Our target is a STAS/SEC14 domain-containing protein from the Bacteroidota/Chlorobiota group, and our binder is a three-helix miniprotein of 66 residues. Every structure and every effect on binding here is computed, and none is measured.

The target sequence: MPYQTFVDPTQRTGFVWLYGEVTSEDLIHANVQLYDDPAWQPGFQELWHGLDIDTLDLDWDTLRDVVEMEEEARSVIGFGRCALVGWRDIDLAMAKAFQAMMASSGREVRLFRDLSEACAWLRLDHLPEFPSVSAP

The starting design: SRLRRMAEQFVRGAEASGNQRDLLALKAFVETGIEVARERFPDDPELQRETLAILRRLERRIRELE

The binder lays its first two helices against a mostly helical surface. From helix 1, L3, M6 and F10 cover a hydrophobic patch formed by the target's W60, I90 and M94, while R2 hydrogen-bonds to the backbone of target L56. From helix 2, A25, A28, F29 and T32 follow the target helix that runs from I90 to M101. Two salt bridges flank this core, joining binder D22 to target R64 and binder R40 to target D89.

This design is our first reference. A candidate that ranks higher takes over that role and passes on its mutations, which are always in the binder.

## Candidate 1

F10Q ranks far lower than the reference. The phenylalanine rests against target W60 and M94, and with glutamine there is no reliable bound arrangement. Trading a ring for a polar amide, with nothing to compensate, probably costs too much hydrophobic contact.

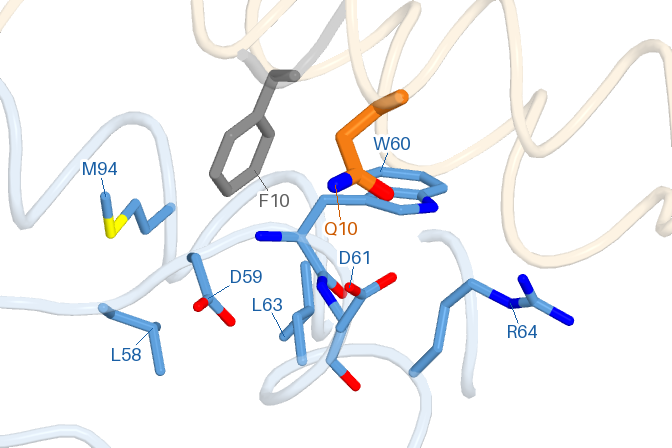
F10Q overlaid on the reference pose near target W60 and M94, with the old side chain gray, the new one orange and target residues blue. The close-ups each come from a single predicted structure, whose polar contacts are dashed; a bond that most other predictions lack is treated as absent in the text.

## Candidate 2

F10E also ranks far lower, and the binder cannot be placed with confidence. The same ring is lost, and a negative charge near the target's hydrophobic patch and acidic D59 may add to the cost.

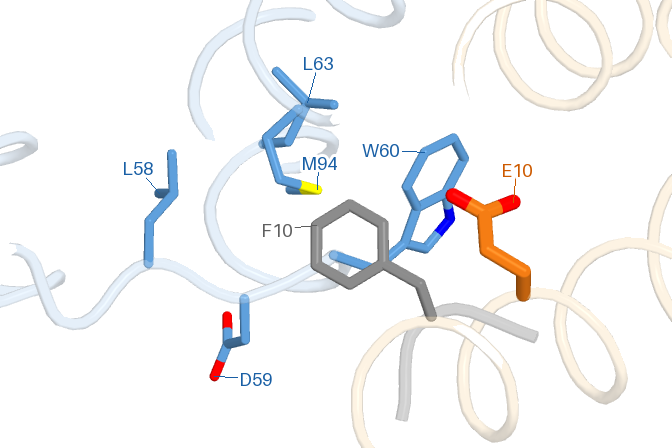
F10E beside target D59, W60 and M94.

## Candidate 3

F10Q/G13R/V36I ranks higher and becomes the reference. On helix 1, Q10 keeps contact with target W60 but gives up M94. A turn along, where glycine only grazed that tryptophan, R13 lies against it and forms a salt bridge with target D61, although it also comes near the positive R64. On helix 2, I36 touches target D89 as valine did.

Elsewhere, binder R2 gains a hydrogen bond to the target's L58 backbone and a contact with I90, and the backbone of binder M6 hydrogen-bonds to target W60. Since F10Q alone ranks so poorly, its companions evidently compensate. The arginine is a plausible reason, but we cannot separate it from V36I here.

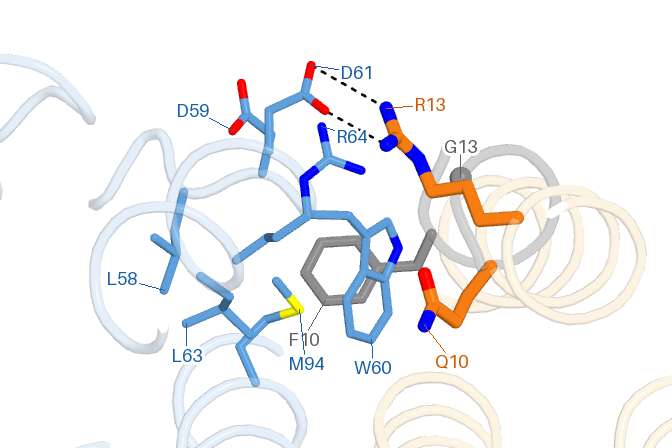
F10Q and G13R near target W60, D61, R64 and M94.

## Candidate 4

With Q10I, the design ranks far lower. Glutamine touches target W60, whereas the isoleucine version has no dependable placement. Isoleucine branches close to the backbone and may fit poorly beside the tryptophan.

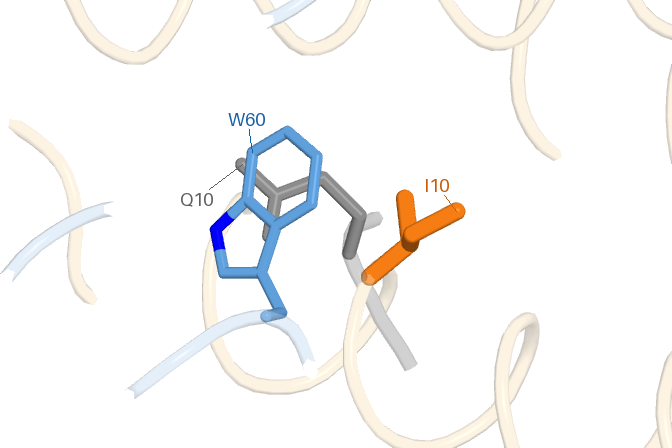
Q10I next to target W60.

## Candidate 5

Q10L/Q48N/R60E ranks far lower, with no convincing complex. Binder Q48 and R60 sit on helix 3 and make no lasting contact with the target. Suspicion therefore falls on replacing the glutamine beside target W60, though any of the three mutations could contribute.

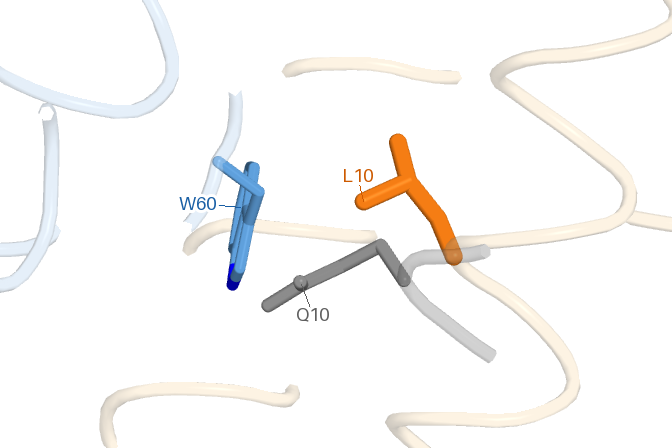
Q10L beside target W60.

## Candidate 6

The pair R38E/T51S ranks far below the reference. Neither binder R38, on helix 2, nor T51, on helix 3, steadily touches the target, yet the binding mode becomes uncertain. The contacts do not explain this, but reversing a charge might disturb the binder's own fold.

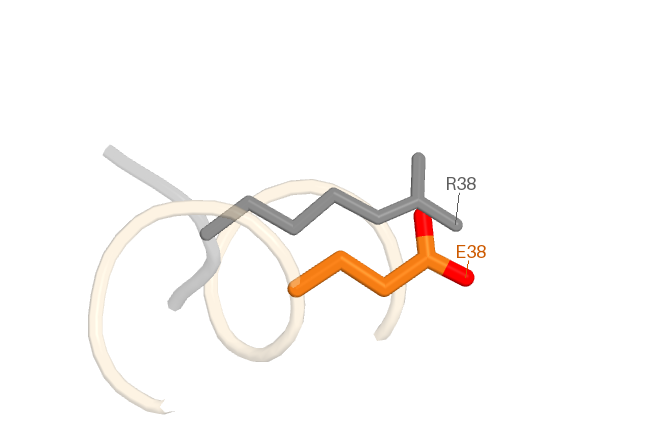
R38E, with no target residue close enough to draw.

## Candidate 7

F41Y ranks far lower. It adds a hydroxyl to a binder loop residue that has no steady hold on the target in either form. Even so, target W60 loses contact with M6 and R13 on binder helix 1, including the backbone hydrogen bond, and meets A25 and L26 on helix 2. That shift may account for the drop, although its cause is unclear.

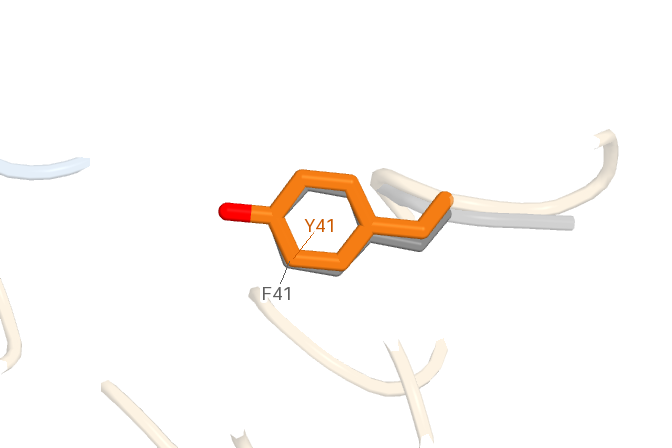
F41Y, with no target residue in drawing range.

## Candidate 8

R21T/L24K/A28N, all on helix 2, ranks far lower and leaves the docking unresolved. In the reference, binder R21 stretches across target V67 and M101 to pair with E71, something a short threonine is unlikely to manage. Binder L24 only brushes target A100, and A28 sits against target K96. Losing the arginine is a reasonable explanation, but it is not isolated.

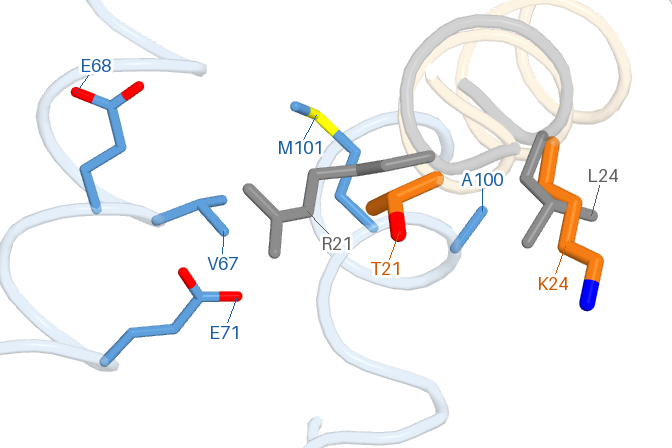
R21T and L24K overlaid on the reference pose, near target V67, E71, A100 and M101.

## Candidate 9

For A7G/L24E, the ranking is far lower. Binder position 7 has no steady target contact either way, and E24 skims target A100 just as leucine did. However, binder R2 and M6 both lose target I90, and M6 loses its backbone hydrogen bond to target W60. A new hydrogen bond from binder Q10 to target R64 does not make up the difference. Glycine may loosen helix 1, though the added charge could matter too.

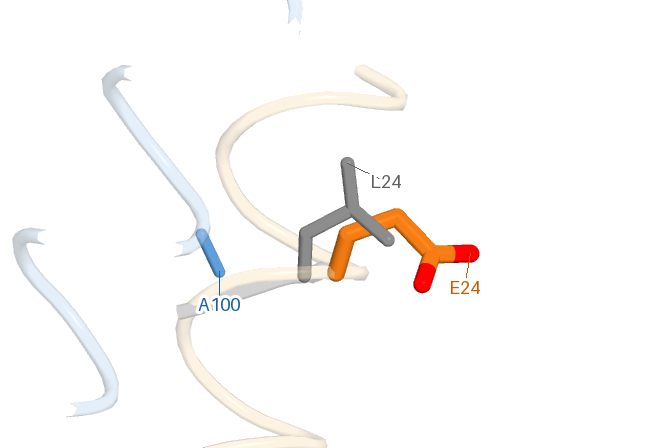
L24E near target A100.

## Candidate 10

A25S/T32R ranks far lower, and no clear bound position emerges. Both sites face the target from helix 2, with A25 against target A97 and M101, and T32 against target L92, A93 and K96. A hydroxyl in the first, nonpolar spot or a long charged chain in the second could spoil the close fit between helices.

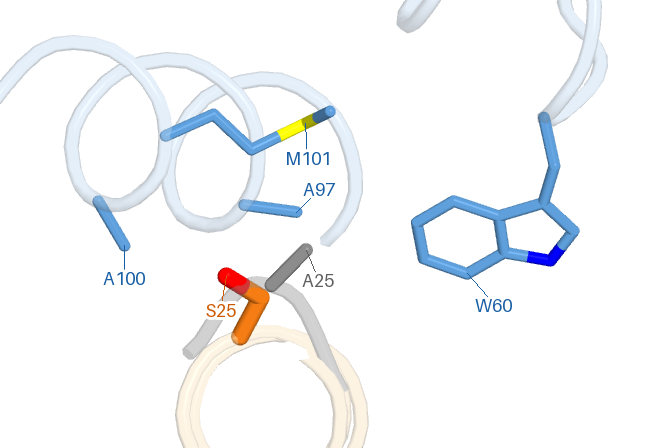
A25S overlaid on the reference pose, with target W60, A97, A100 and M101.

## Candidate 11

L3A/R13P ranks far lower, without a trustworthy pose. Binder L3 has only a light touch on target I90, whereas R13 supplies contact with target W60 and the salt bridge to D61. Proline cannot form that bridge and tends to break helices, making it the likelier cause.

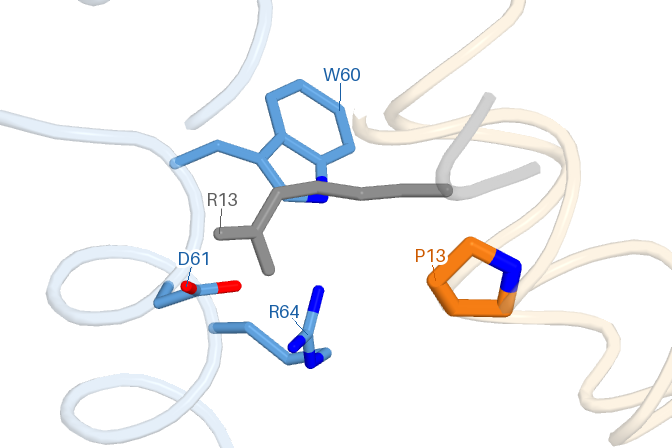
R13P near target W60, D61 and R64.

## Candidate 12

F41Y/P42K ranks higher, and we carry both mutations forward. Neither loop position holds a steady contact with the target before or after, so the interface offers no explanation. Because F41Y alone ranks far lower against the same reference, P42K makes the difference when tyrosine is present. Perhaps removing the rigid proline lets the loop settle differently.

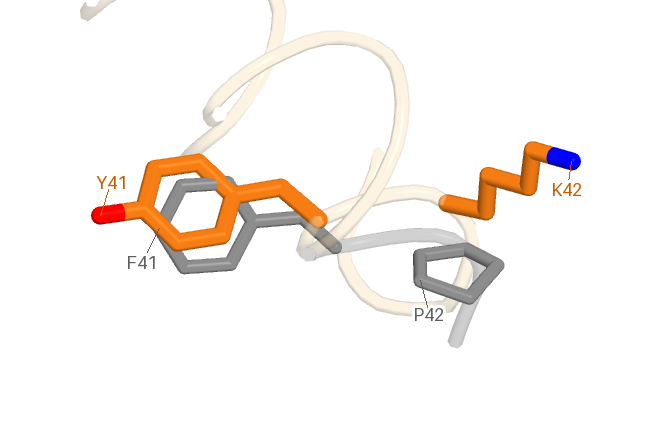
F41Y and P42K, with no target residue near enough to show.

## Candidate 13

N19Q/R21V ranks far lower, and the complex is no longer well defined. Binder N19 lies in a loop with no stable target partner. Valine at 21 is hydrophobic, but lacks the arginine's reach across target V67 and M101 and its charge for E71. This again points to binder R21 without proving the case.

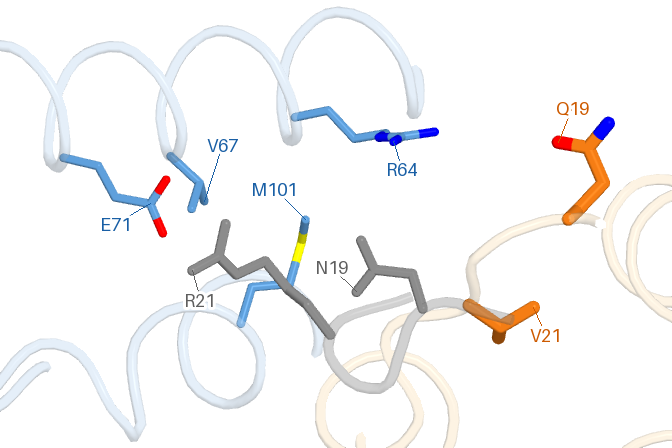
R21V and N19Q overlaid on the reference pose, near target R64, V67, E71 and M101.

## Candidate 14

With Q10L/R13G, the candidate ranks far lower. Leucine still touches target W60, but glycine gives up the arginine's contact with that ring and its salt bridge to target D61. Binder M6 and F29 also lose the tryptophan. Binder R2 picks up target L56 and D91, which suggests a shifted and less favorable seating.

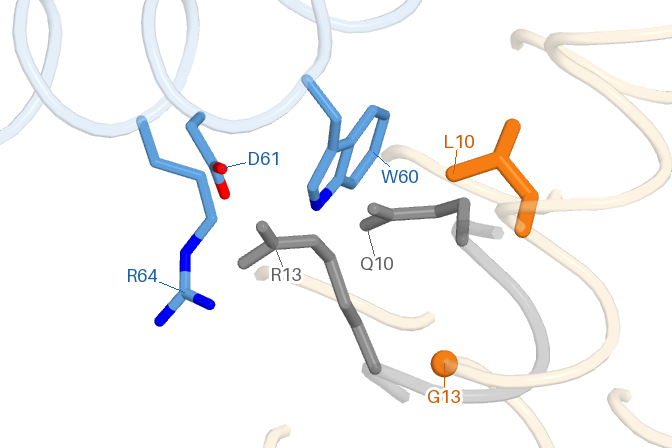
R13G and Q10L beside target W60, D61 and R64.

## Candidate 15

R2W/R21L/F29I ranks far lower and yields no credible placement. Three sets of contacts are at stake: binder R2 with target L58 and I90, binder R21 with target V67, E71 and M101, and binder F29 with target W60, I90, A93 and M94. The replacements are all hydrophobic, but they remove two charges and a broad central ring, and we cannot apportion the loss.

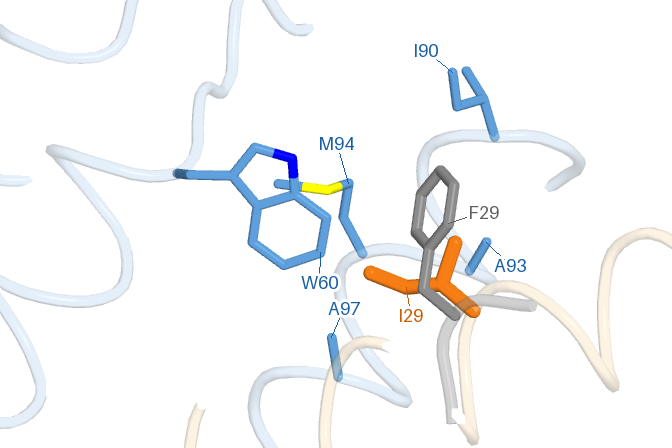
F29I overlaid on the reference pose, among target W60, I90, A93, M94 and A97.

## Candidate 16

Q10L by itself ranks far lower. Leucine touches target W60 as glutamine does, but binder M6 loses both its packing and its backbone hydrogen bond there, while binder D22 and A25 gain contact with the ring. Binder R2 trades the target's L58 backbone for a salt bridge with D91. With R13 present, glutamine seems to support the seating of helix 1 better than either branched hydrophobic residue.

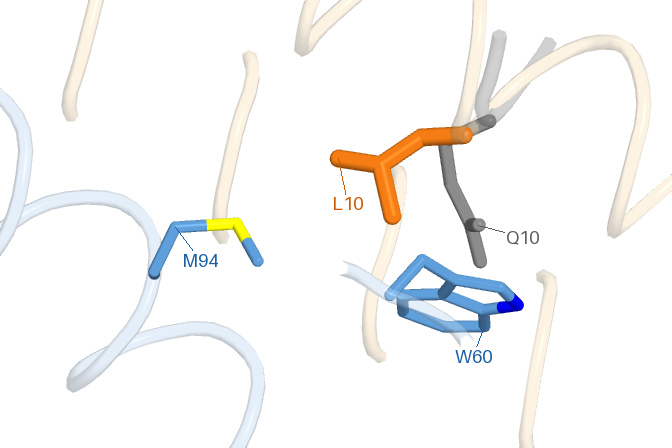
Q10L near target W60 and M94.

## Candidate 17

V11A ranks higher and gives us a new reference. Neither side chain at this helix 1 position steadily touches the target, so direct contacts do not account for the gain. Alanine favors helices more than valine does, and may steady the stretch carrying binder Q10 and R13.

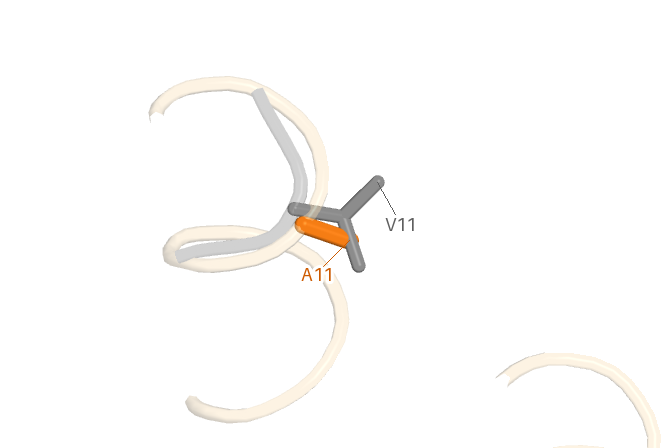
V11A, with no target residue close enough to appear.

## Candidate 18

M6H/Q10E ranks lower, so the reference stands. Histidine keeps the methionine's contacts with target I90 and M94 and its backbone hydrogen bond to W60, but no longer packs against that ring. It also hydrogen-bonds to the target's L58 backbone, which binder R2 releases. Glutamate stays against target W60 and turns the current reference's hydrogen bond with target R64 into a salt bridge. These polar gains may not repay the lost packing and the cost of partly burying a charge.

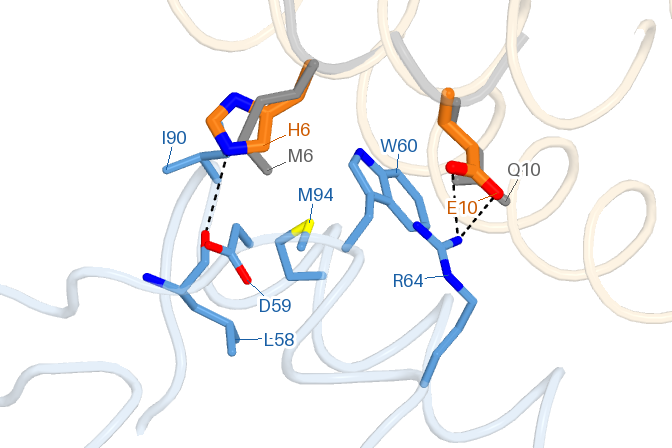
M6H and Q10E among target L58, W60, R64, I90 and M94.

## What this target wants

The best design is candidate 17, which carries F10Q/V11A/G13R/V36I/F41Y/P42K. It ranks far higher than the start, and its interface is predicted with confidence.

Its sequence: SRLRRMAEQQARRAEASGNQRDLLALKAFVETGIEIARERYKDDPELQRETLAILRRLERRIRELE

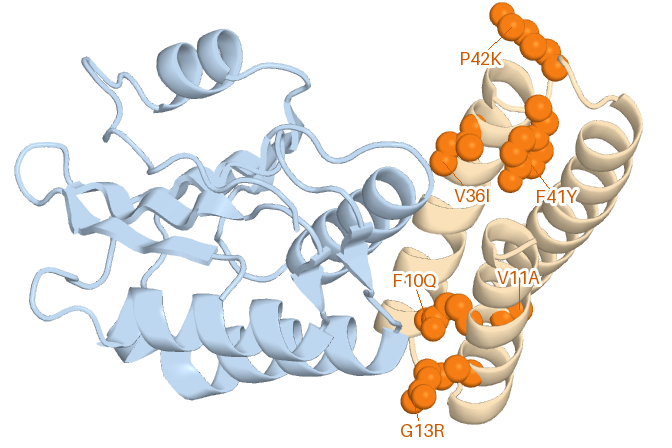
The final complex, with the target pale blue, the binder pale orange and the side chains that differ from the start as orange spheres.

The predictions favor a hydrophobic center, with binder M6 and the aromatic F29 covering target W60, I90 and M94, and binder L3 adding contact with I90. The seating of target W60 appears especially important, since every far lower candidate that keeps a defined pose loses the hydrogen bond between this tryptophan and the binder's M6 backbone. Along helix 2, the favored design keeps the small A25, A28 and T32 against the target helix.

Around that center, the predictions favor long polar side chains. Binder R2 reaches the target's L58 backbone, and Q10, in the company of R13, touches target W60 and hydrogen-bonds to R64. Binder R13, R21 and R40 pair with target D61, E71 and D89 respectively, with binder I36 also resting against that last aspartate.

They argue against leucine or isoleucine at binder position 10, and against combinations that shorten R21, crowd the small residues of helix 2, or put glycine or proline into helix 1. Away from the interface, they prefer alanine at 11, and favor tyrosine at 41 when it comes with lysine at 42. As both F10Q and F41Y show, a mutation that lowers predicted binding on its own can still belong to the best combination.